The site on this target, a KTSC domain-containing protein from Alphaproteobacteria, posed a problem of mixed chemistry. Aromatic and aliphatic side chains lay among acidic, basic and amide groups, so a binder had to cover nonpolar surface while leaving polar atoms either paired or open to water. The structures and binding effects described here, however plausible, were only predicted and never measured.

The target sequence was: MVWLDSEAIARAEYDGEDATLFIWFRGNERPYAYYAVPEEIFHALCEAESKGRFVQEHIIDRYQYAPP

The starting design, a helical minibinder of 93 residues, was: QSPAEQYVRTAAARYARRRFPNPGEYEAAMGQIDRALEGLPPERARRAVRRLNRILAKLNAVLDRPGVSLEEKRRAAEEAIRELRALLEEVQQ

Backbone model:
């Protein structure tokens, strides 16, 4: 069962120079930084109908991260 | 702390277990790197993160290739750990 809904992600930004994806989860002022994320994954996130589900299915435990 | 937040906070352990034969060694190196990055001047931290991303991207490219052999996965994981340890030594200087 998916517990990240479509409103779980407040903001996402991508630094293409460093291949780092920043995700602000709702309620957090500072983002998680996901390392070594291919740019096509960020583009797919931007196009996803449910960004929360996309993050849960394709990002959260697929890439190493730094917590806020 | 919500269940969603707890799920996100435990993701690093799931990543390590999925990608490494020796997840504890990887987790230890990454934990030390995370702490070391917090103490660096911004320019050095950015350079270190760039190198970290290259190490992980190279590893992920091998591990995600269809049909990759267990021996090739093991060799790539061992090399990644060596590179992470070298990065840690550099950032602690």

Each step applied its edits to the best design so far, called the parent, and was compared with it. All edits were made in the binder.

Step 1 changed tyrosine 15 to leucine and arginine 18 to proline, both in helix 1. Tyr15 had packed against the target's loop at Asp61, Arg62 and Tyr63, while the binder's Arg18 formed a salt bridge with that aspartate and lay near the like charge of Arg62. Predicted affinity was far lower, and the variant could not be placed confidently on the target. Loss of the ring, loss of the salt bridge and proline's disruption of helical hydrogen bonding could all have contributed.

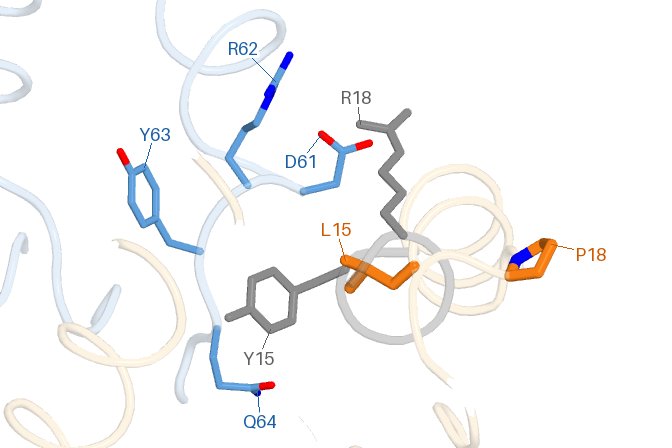
Tyrosine 15 to leucine and arginine 18 to proline, laid onto the parent's pose near target Asp61, Arg62, Tyr63 and Gln64, with old side chains gray, new ones orange and target residues blue. Dashes in these pictures mark polar contacts in a single prediction; the text follows the consensus of the predictions, so the two can differ.

Step 2 changed alanine 4 to leucine in helix 1 and alanine 57 to serine in helix 3. The former had grazed the target's Trp3 and Leu4, the latter its Ala36. The variant ranked about level with the parent and was not kept. The new leucine packed on target Leu4 and Phe25, and the binder's Arg18 gained a hydrogen bond to the backbone of target Asp61, while the serine stayed peripheral. These gains may have been offset, as the binder's Tyr7 left target Trp3 and its Arg9 lost a backbone hydrogen bond to target Tyr65.

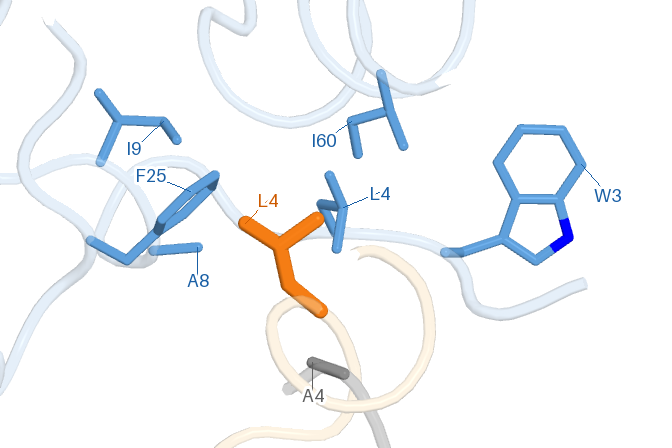
Alanine 4 to leucine, with target Trp3, Leu4, Phe25 and Ile60.

Step 3 changed asparagine 22 to alanine, at a loop position without steady target contact. This edit was predicted to weaken binding and left the pose uncertain. The contacts offered no explanation, although asparagine often stabilizes turns and helix ends.

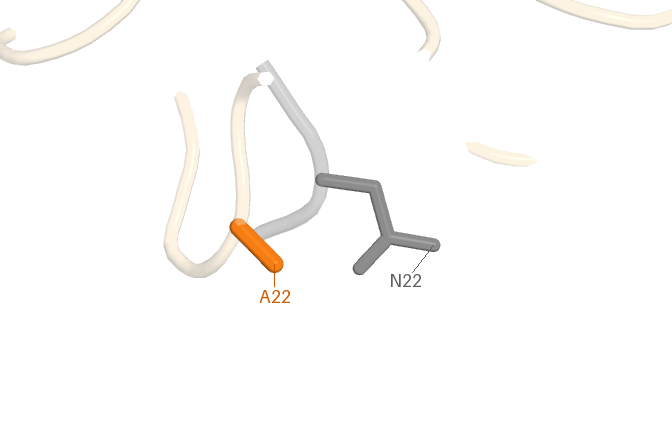
Asparagine 22 to alanine, with no target residue near enough to draw.

Step 4 changed arginine 19 to asparagine in helix 1, where the arginine had only brushed target Arg62. The variant ranked lower, with no reliable binding geometry. So marginal a contact hardly accounted for this, but asparagine's poorer helix propensity might have mattered.

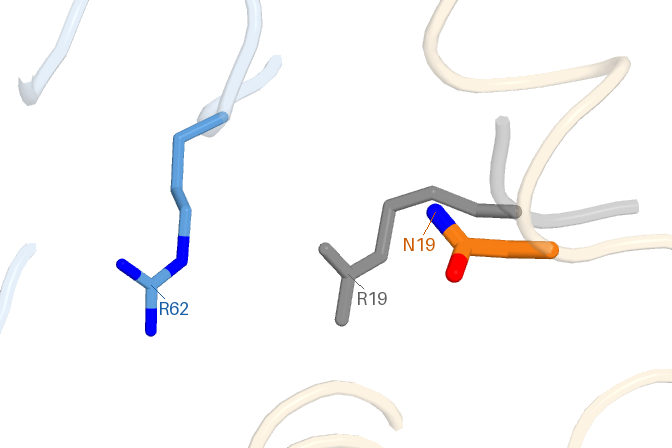
Arginine 19 to asparagine, with target Arg62.

Step 5 changed leucine 52 to phenylalanine and alanine 57 to valine in helix 3. Leu52 had rested on target Tyr35, and Ala57 lay at the margin near target Ala36. The result was a predicted loss, and no dependable pose emerged. Both replacements added bulk, so either might have crowded the helix against the target or the binder's own core.

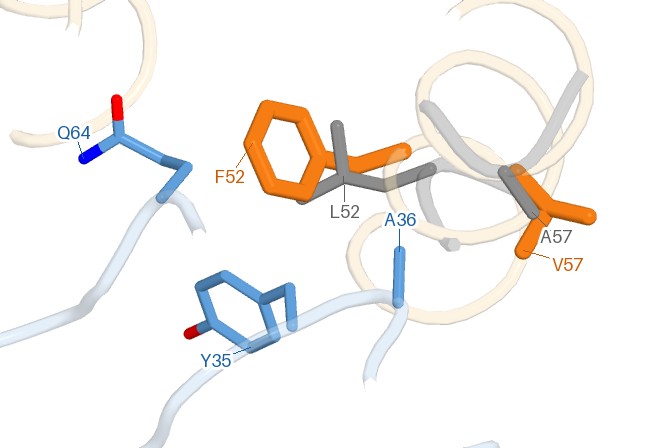
Leucine 52 to phenylalanine and alanine 57 to valine, with target Tyr35, Ala36 and Gln64.

Step 6 changed tyrosine 26 to phenylalanine in helix 2 and leucine 56 to valine in helix 3. Tyr26 had packed on and hydrogen-bonded to target Gln64, and Leu56 had touched both that glutamine and target Tyr35. The modelled interface deteriorated sharply, leaving the binder's placement in doubt. Phenylalanine lacks the hydroxyl for that bond and valine has less reach than leucine, so the pair probably undermined the hold on Gln64 from both sides.

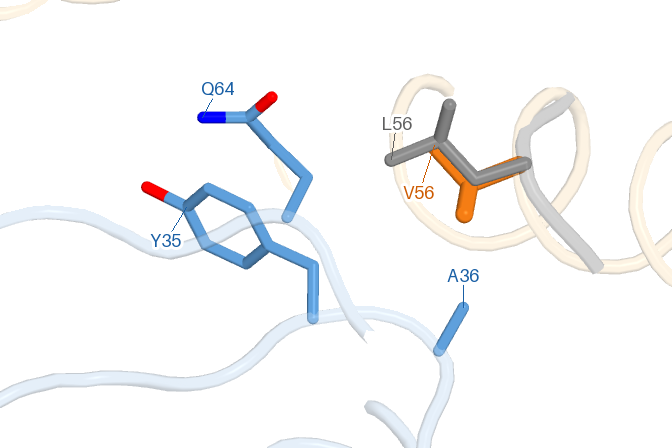
Leucine 56 to valine, laid onto the parent's pose, with target Tyr35, Ala36 and Gln64.

Step 7 changed aspartate 34 to asparagine in helix 2. The aspartate had made only glancing contact with target Tyr35 and Tyr65. Predicted affinity was far higher, and the variant became the parent. Asn34 hydrogen-bonded to target Tyr35 and to the backbone of Tyr65, and packed on Ala66. The two side chains are nearly the same shape, but the amide can donate hydrogen bonds as well as accept them and is cheaper to remove from water. That likely suited this uncharged patch better than a carboxylate did.

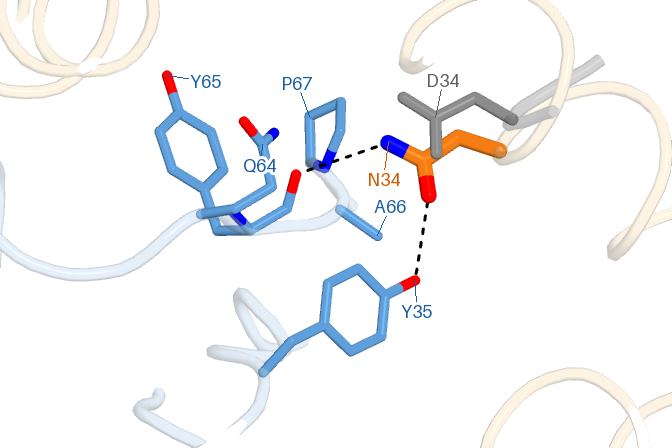
Aspartate 34 to asparagine, with target Tyr35, Gln64, Tyr65, Ala66 and Pro67.

Step 8 changed tyrosine 15 to threonine and arginine 50 to glutamine. Tyr15 still spanned target Asp61 to Tyr63, and Arg50, in helix 3, packed on target Asp18. Together the edits were predicted to weaken binding. Gln50 hydrogen-bonded to that aspartate, but Thr15 reached only Asp61. The binder's Ala11 also lost its packing on target Ile60 and Asp61, and its Arg14 lost a salt bridge to Asp61. Helix 1 appeared to have loosened, though removing the charge at position 50 could also have had a cost.

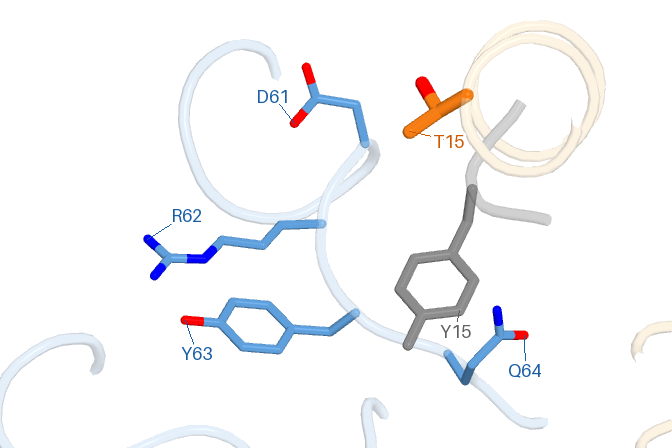
Tyrosine 15 to threonine, with target Asp61, Arg62, Tyr63 and Gln64.

Step 9 changed alanine 11 to lysine, at a helix 1 position that packed on target Ile60 and Asp61. Predicted affinity was essentially unchanged, and the parent was retained. Lys11 kept the contact with Ile60 but neither packed on Asp61 nor formed a salt bridge with it, while the binder's Ala4 came onto target Phe25. A nearby opposite charge was evidently no guarantee of an ion pair.

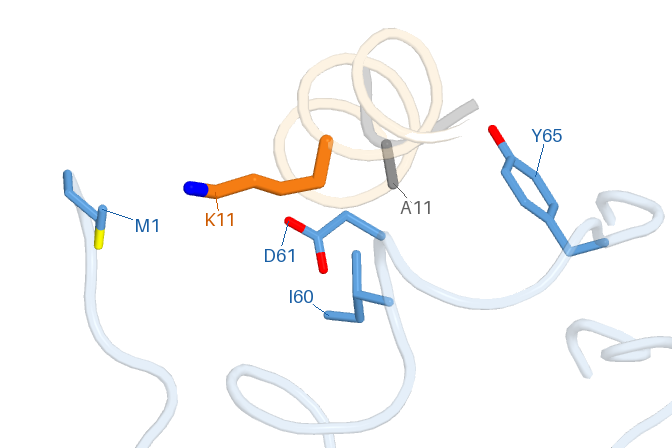
Alanine 11 to lysine, with target Met1, Ile60, Asp61 and Tyr65.

Step 10 changed tyrosine 7 to methionine and arginine 14 to glutamine in helix 1. Tyr7 had packed on target Trp3, Gln56 and Ile60, and Arg14 had formed a salt bridge with target Asp61. The variant ranked higher, and both edits were carried forward. Met7 retained Gln56 and Ile60, Gln14 made no lasting contact, and the binder's Val8 moved off Ile60. These thinner contacts did not explain the predicted gain. Flexible methionine may have fitted the largely nonpolar patch more comfortably, but neither edit was tested alone.

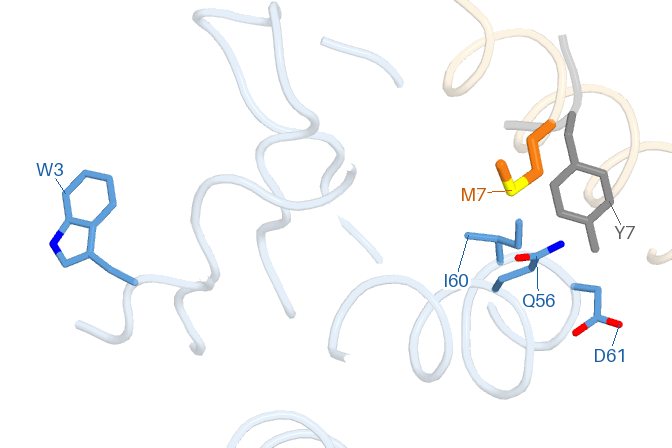
Tyrosine 7 to methionine, with target Trp3, Gln56, Ile60 and Asp61.

Step 11 changed leucine 52 to lysine, replacing a side chain that lay against target Tyr35. A large predicted loss followed, with no trustworthy pose. Lysine probably brought charge into a position that needed nonpolar packing. Taken with the phenylalanine variant, which carried another edit, this suggested that leucine's size might matter as well as its hydrophobicity.

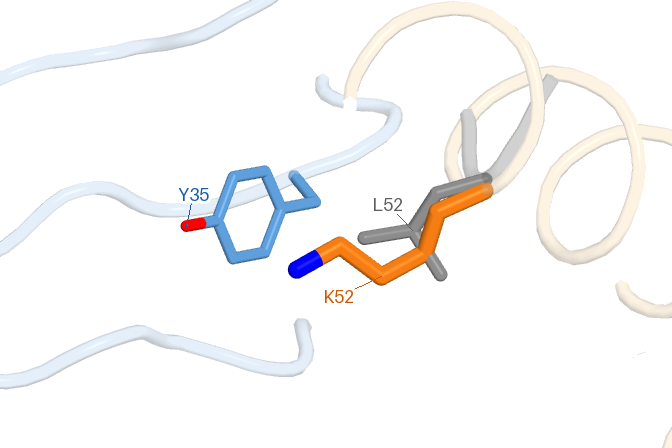
Leucine 52 to lysine, with target Tyr35.

Step 12 changed glutamate 5 to glutamine and asparagine 53 to serine. Glu5 had skirted target Asn28 and Tyr32. Asn53, in helix 3, had hydrogen-bonded to target Thr20 and the backbones of Asp18 and Ala36, and packed on Tyr35. The modelled interface was neither better nor worse, and the edits were dropped. Gln5 remained marginal, while Ser53 kept only the bond to the Asp18 backbone and packed on Ala36. The binder's Val49 gained contact with target Asp18, which perhaps compensated for the missing bonds.

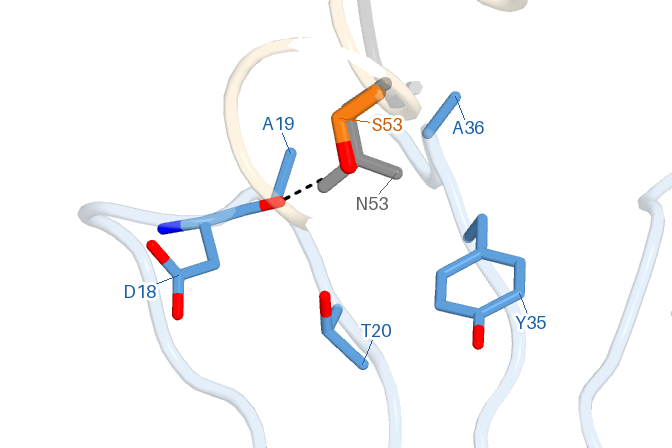
Asparagine 53 to serine, with target Asp18, Ala19, Thr20, Tyr35 and Ala36.

Step 13 changed glutamate 5 to leucine and methionine 30 to leucine. Glu5 was still at the fringe near target Asn28 and Tyr32, whereas Met30, in helix 2, packed on target Tyr35 and Gln64. The pair was predicted to weaken binding greatly, and the binding mode became uncertain. Branched leucine may have fitted poorly where slender methionine had lain, although a nonpolar group at position 5 could have shared the blame.

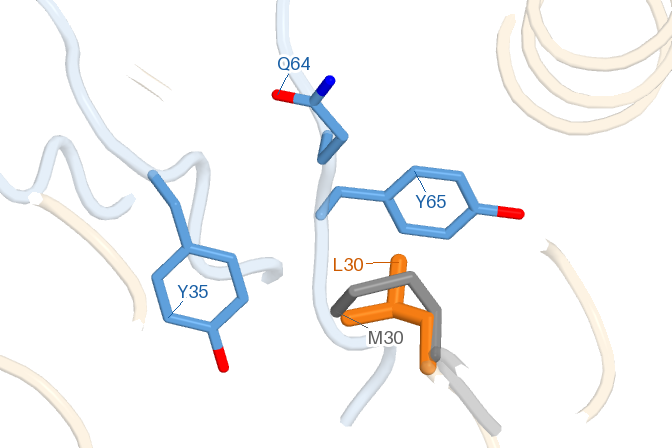
Methionine 30 to leucine, with target Tyr35, Gln64 and Tyr65.

Step 14 changed methionine 7 back to tyrosine, and arginine 19 to lysine. Met7 had packed on target Gln56 and Ile60, and Arg19 had grazed target Asp61 and Arg62. Predicted affinity was lower. Tyr7 extended its contacts to target Met1 and Leu4, and Lys19 stayed at the edge. However, the binder's Val8 traded target Tyr65 for Ile60, and its Ala11 left target Asp61. The ring may have shifted helix 1, which would agree with step 10, but the lysine's contribution could not be separated.

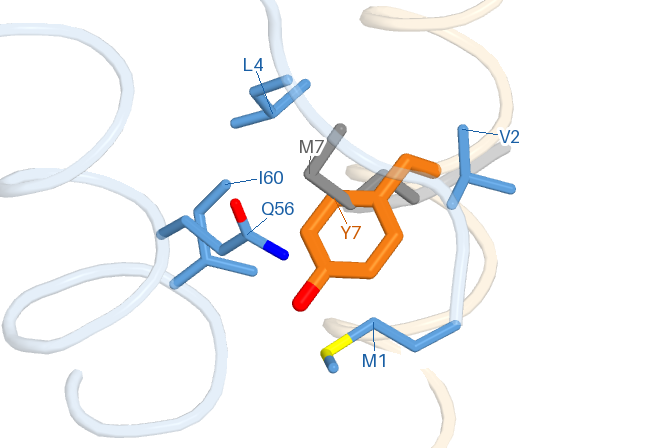
Methionine 7 to tyrosine, with target Met1, Val2, Leu4, Gln56 and Ile60.

Step 15 changed alanine 12 to glycine in helix 1 and glycine 31 to aspartate in helix 2. Ala12 had packed on target Tyr65, while Gly31 had no persistent target contact. The outcome was a predicted gain, and this variant became the parent. Gly12 only brushed target Ile60 and Tyr65, and Asp31 made no steady contact, so the contacts left the result unexplained. Removing a methyl group might have let helix 1 settle, or replacing a glycine might have steadied helix 2.

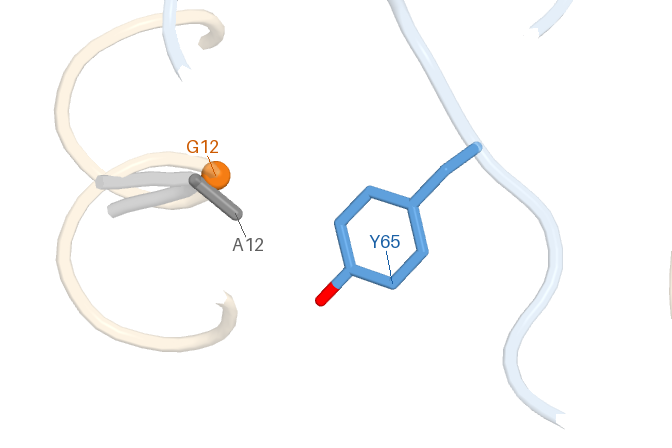
Alanine 12 to glycine, with target Tyr65.

Step 16 changed tyrosine 15 to arginine. In this parent the ring covered the target's loop from Asp61 to Gln64. The modelled interface deteriorated. Arg15 formed a salt bridge with Asp61 and packed on it alone. The binder's Met7 lost target Gln56 and Ile60, and its Val8 slid from target Tyr65 to Ile60, while its Glu5 came onto target Tyr32. An ion pair apparently could not replace broad aromatic packing, consistent with the leucine and threonine variants.

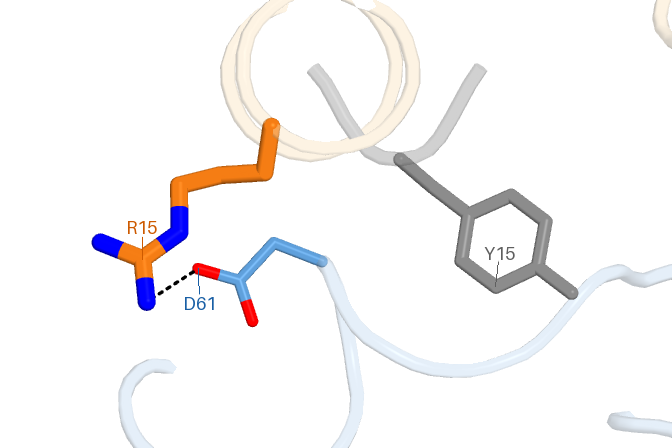
Tyrosine 15 to arginine, with the parent laid onto the new pose, beside target Asp61.

Step 17 changed asparagine 34 to glutamine and leucine 56 to valine. Asn34 had hydrogen-bonded to target Tyr35 and the Tyr65 backbone and touched Ala66, and Leu56 had packed on target Tyr35 and Gln64. The variant ranked far lower and had no well-defined pose. An extra methylene could have carried the amide past its partners. Yet the same valine had accompanied the large predicted loss in step 6, so neither edit could be singled out.

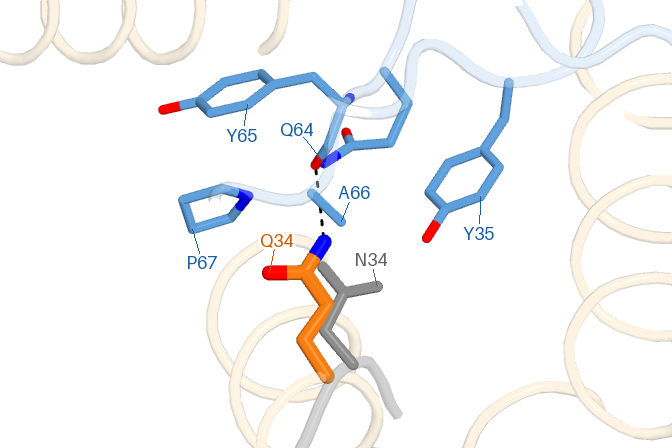
Asparagine 34 to glutamine, with target Tyr35, Gln64, Tyr65, Ala66 and Pro67.

The best design overall was that of step 15, which ranked far higher than the start and had a confidently predicted interface. It carried tyrosine 7 to methionine, alanine 12 to glycine, arginine 14 to glutamine, glycine 31 to aspartate and aspartate 34 to asparagine.

Its sequence was: QSPAEQMVRTAGAQYARRRFPNPGEYEAAMDQINRALEGLPPERARRAVRRLNRILAKLNAVLDRPGVSLEEKRRAAEEAIRELRALLEEVQQ

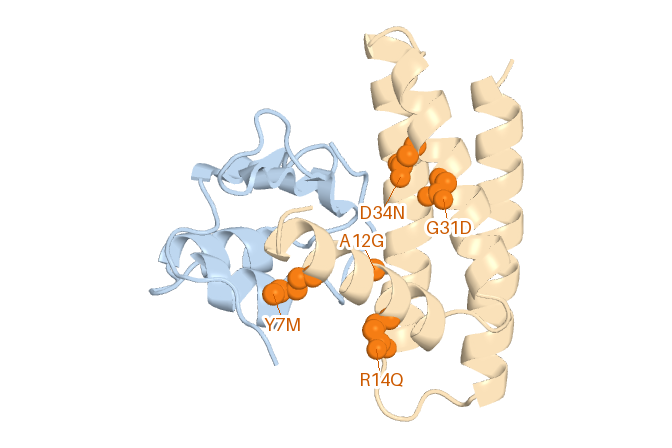
The whole final complex, with the target pale blue, the binder pale orange and side chains differing from the start as orange spheres.

The predictions favored a binder that enclosed the target's Tyr35 and followed its loop from Ile60 to Ala66. The clearest preferences, each isolated by a single edit, were for a short neutral amide at binder position 34, tyrosine at 15 and leucine at 52. Around these, the best model used Met30 and Leu56 to pack on target Tyr35 and Gln64, Tyr26 to hydrogen-bond to that glutamine, and Met7 and Val8 to cover the nonpolar surface around target Ile60 and Phe25, though no edit tested these alone. The binder's Arg18 and Arg50 paired with target Asp61 and Asp18, respectively, and positions 11 and 53 appeared more tolerant of change.

The predictions argued against an acid at binder position 34, a lysine at 52, or trading the ring at 15 for a salt bridge. Less directly, they disfavored valine at 56 and proline at 18. They also favored keeping the binder's Arg19 and Asn22, a reminder that residues making little or no contact could still matter.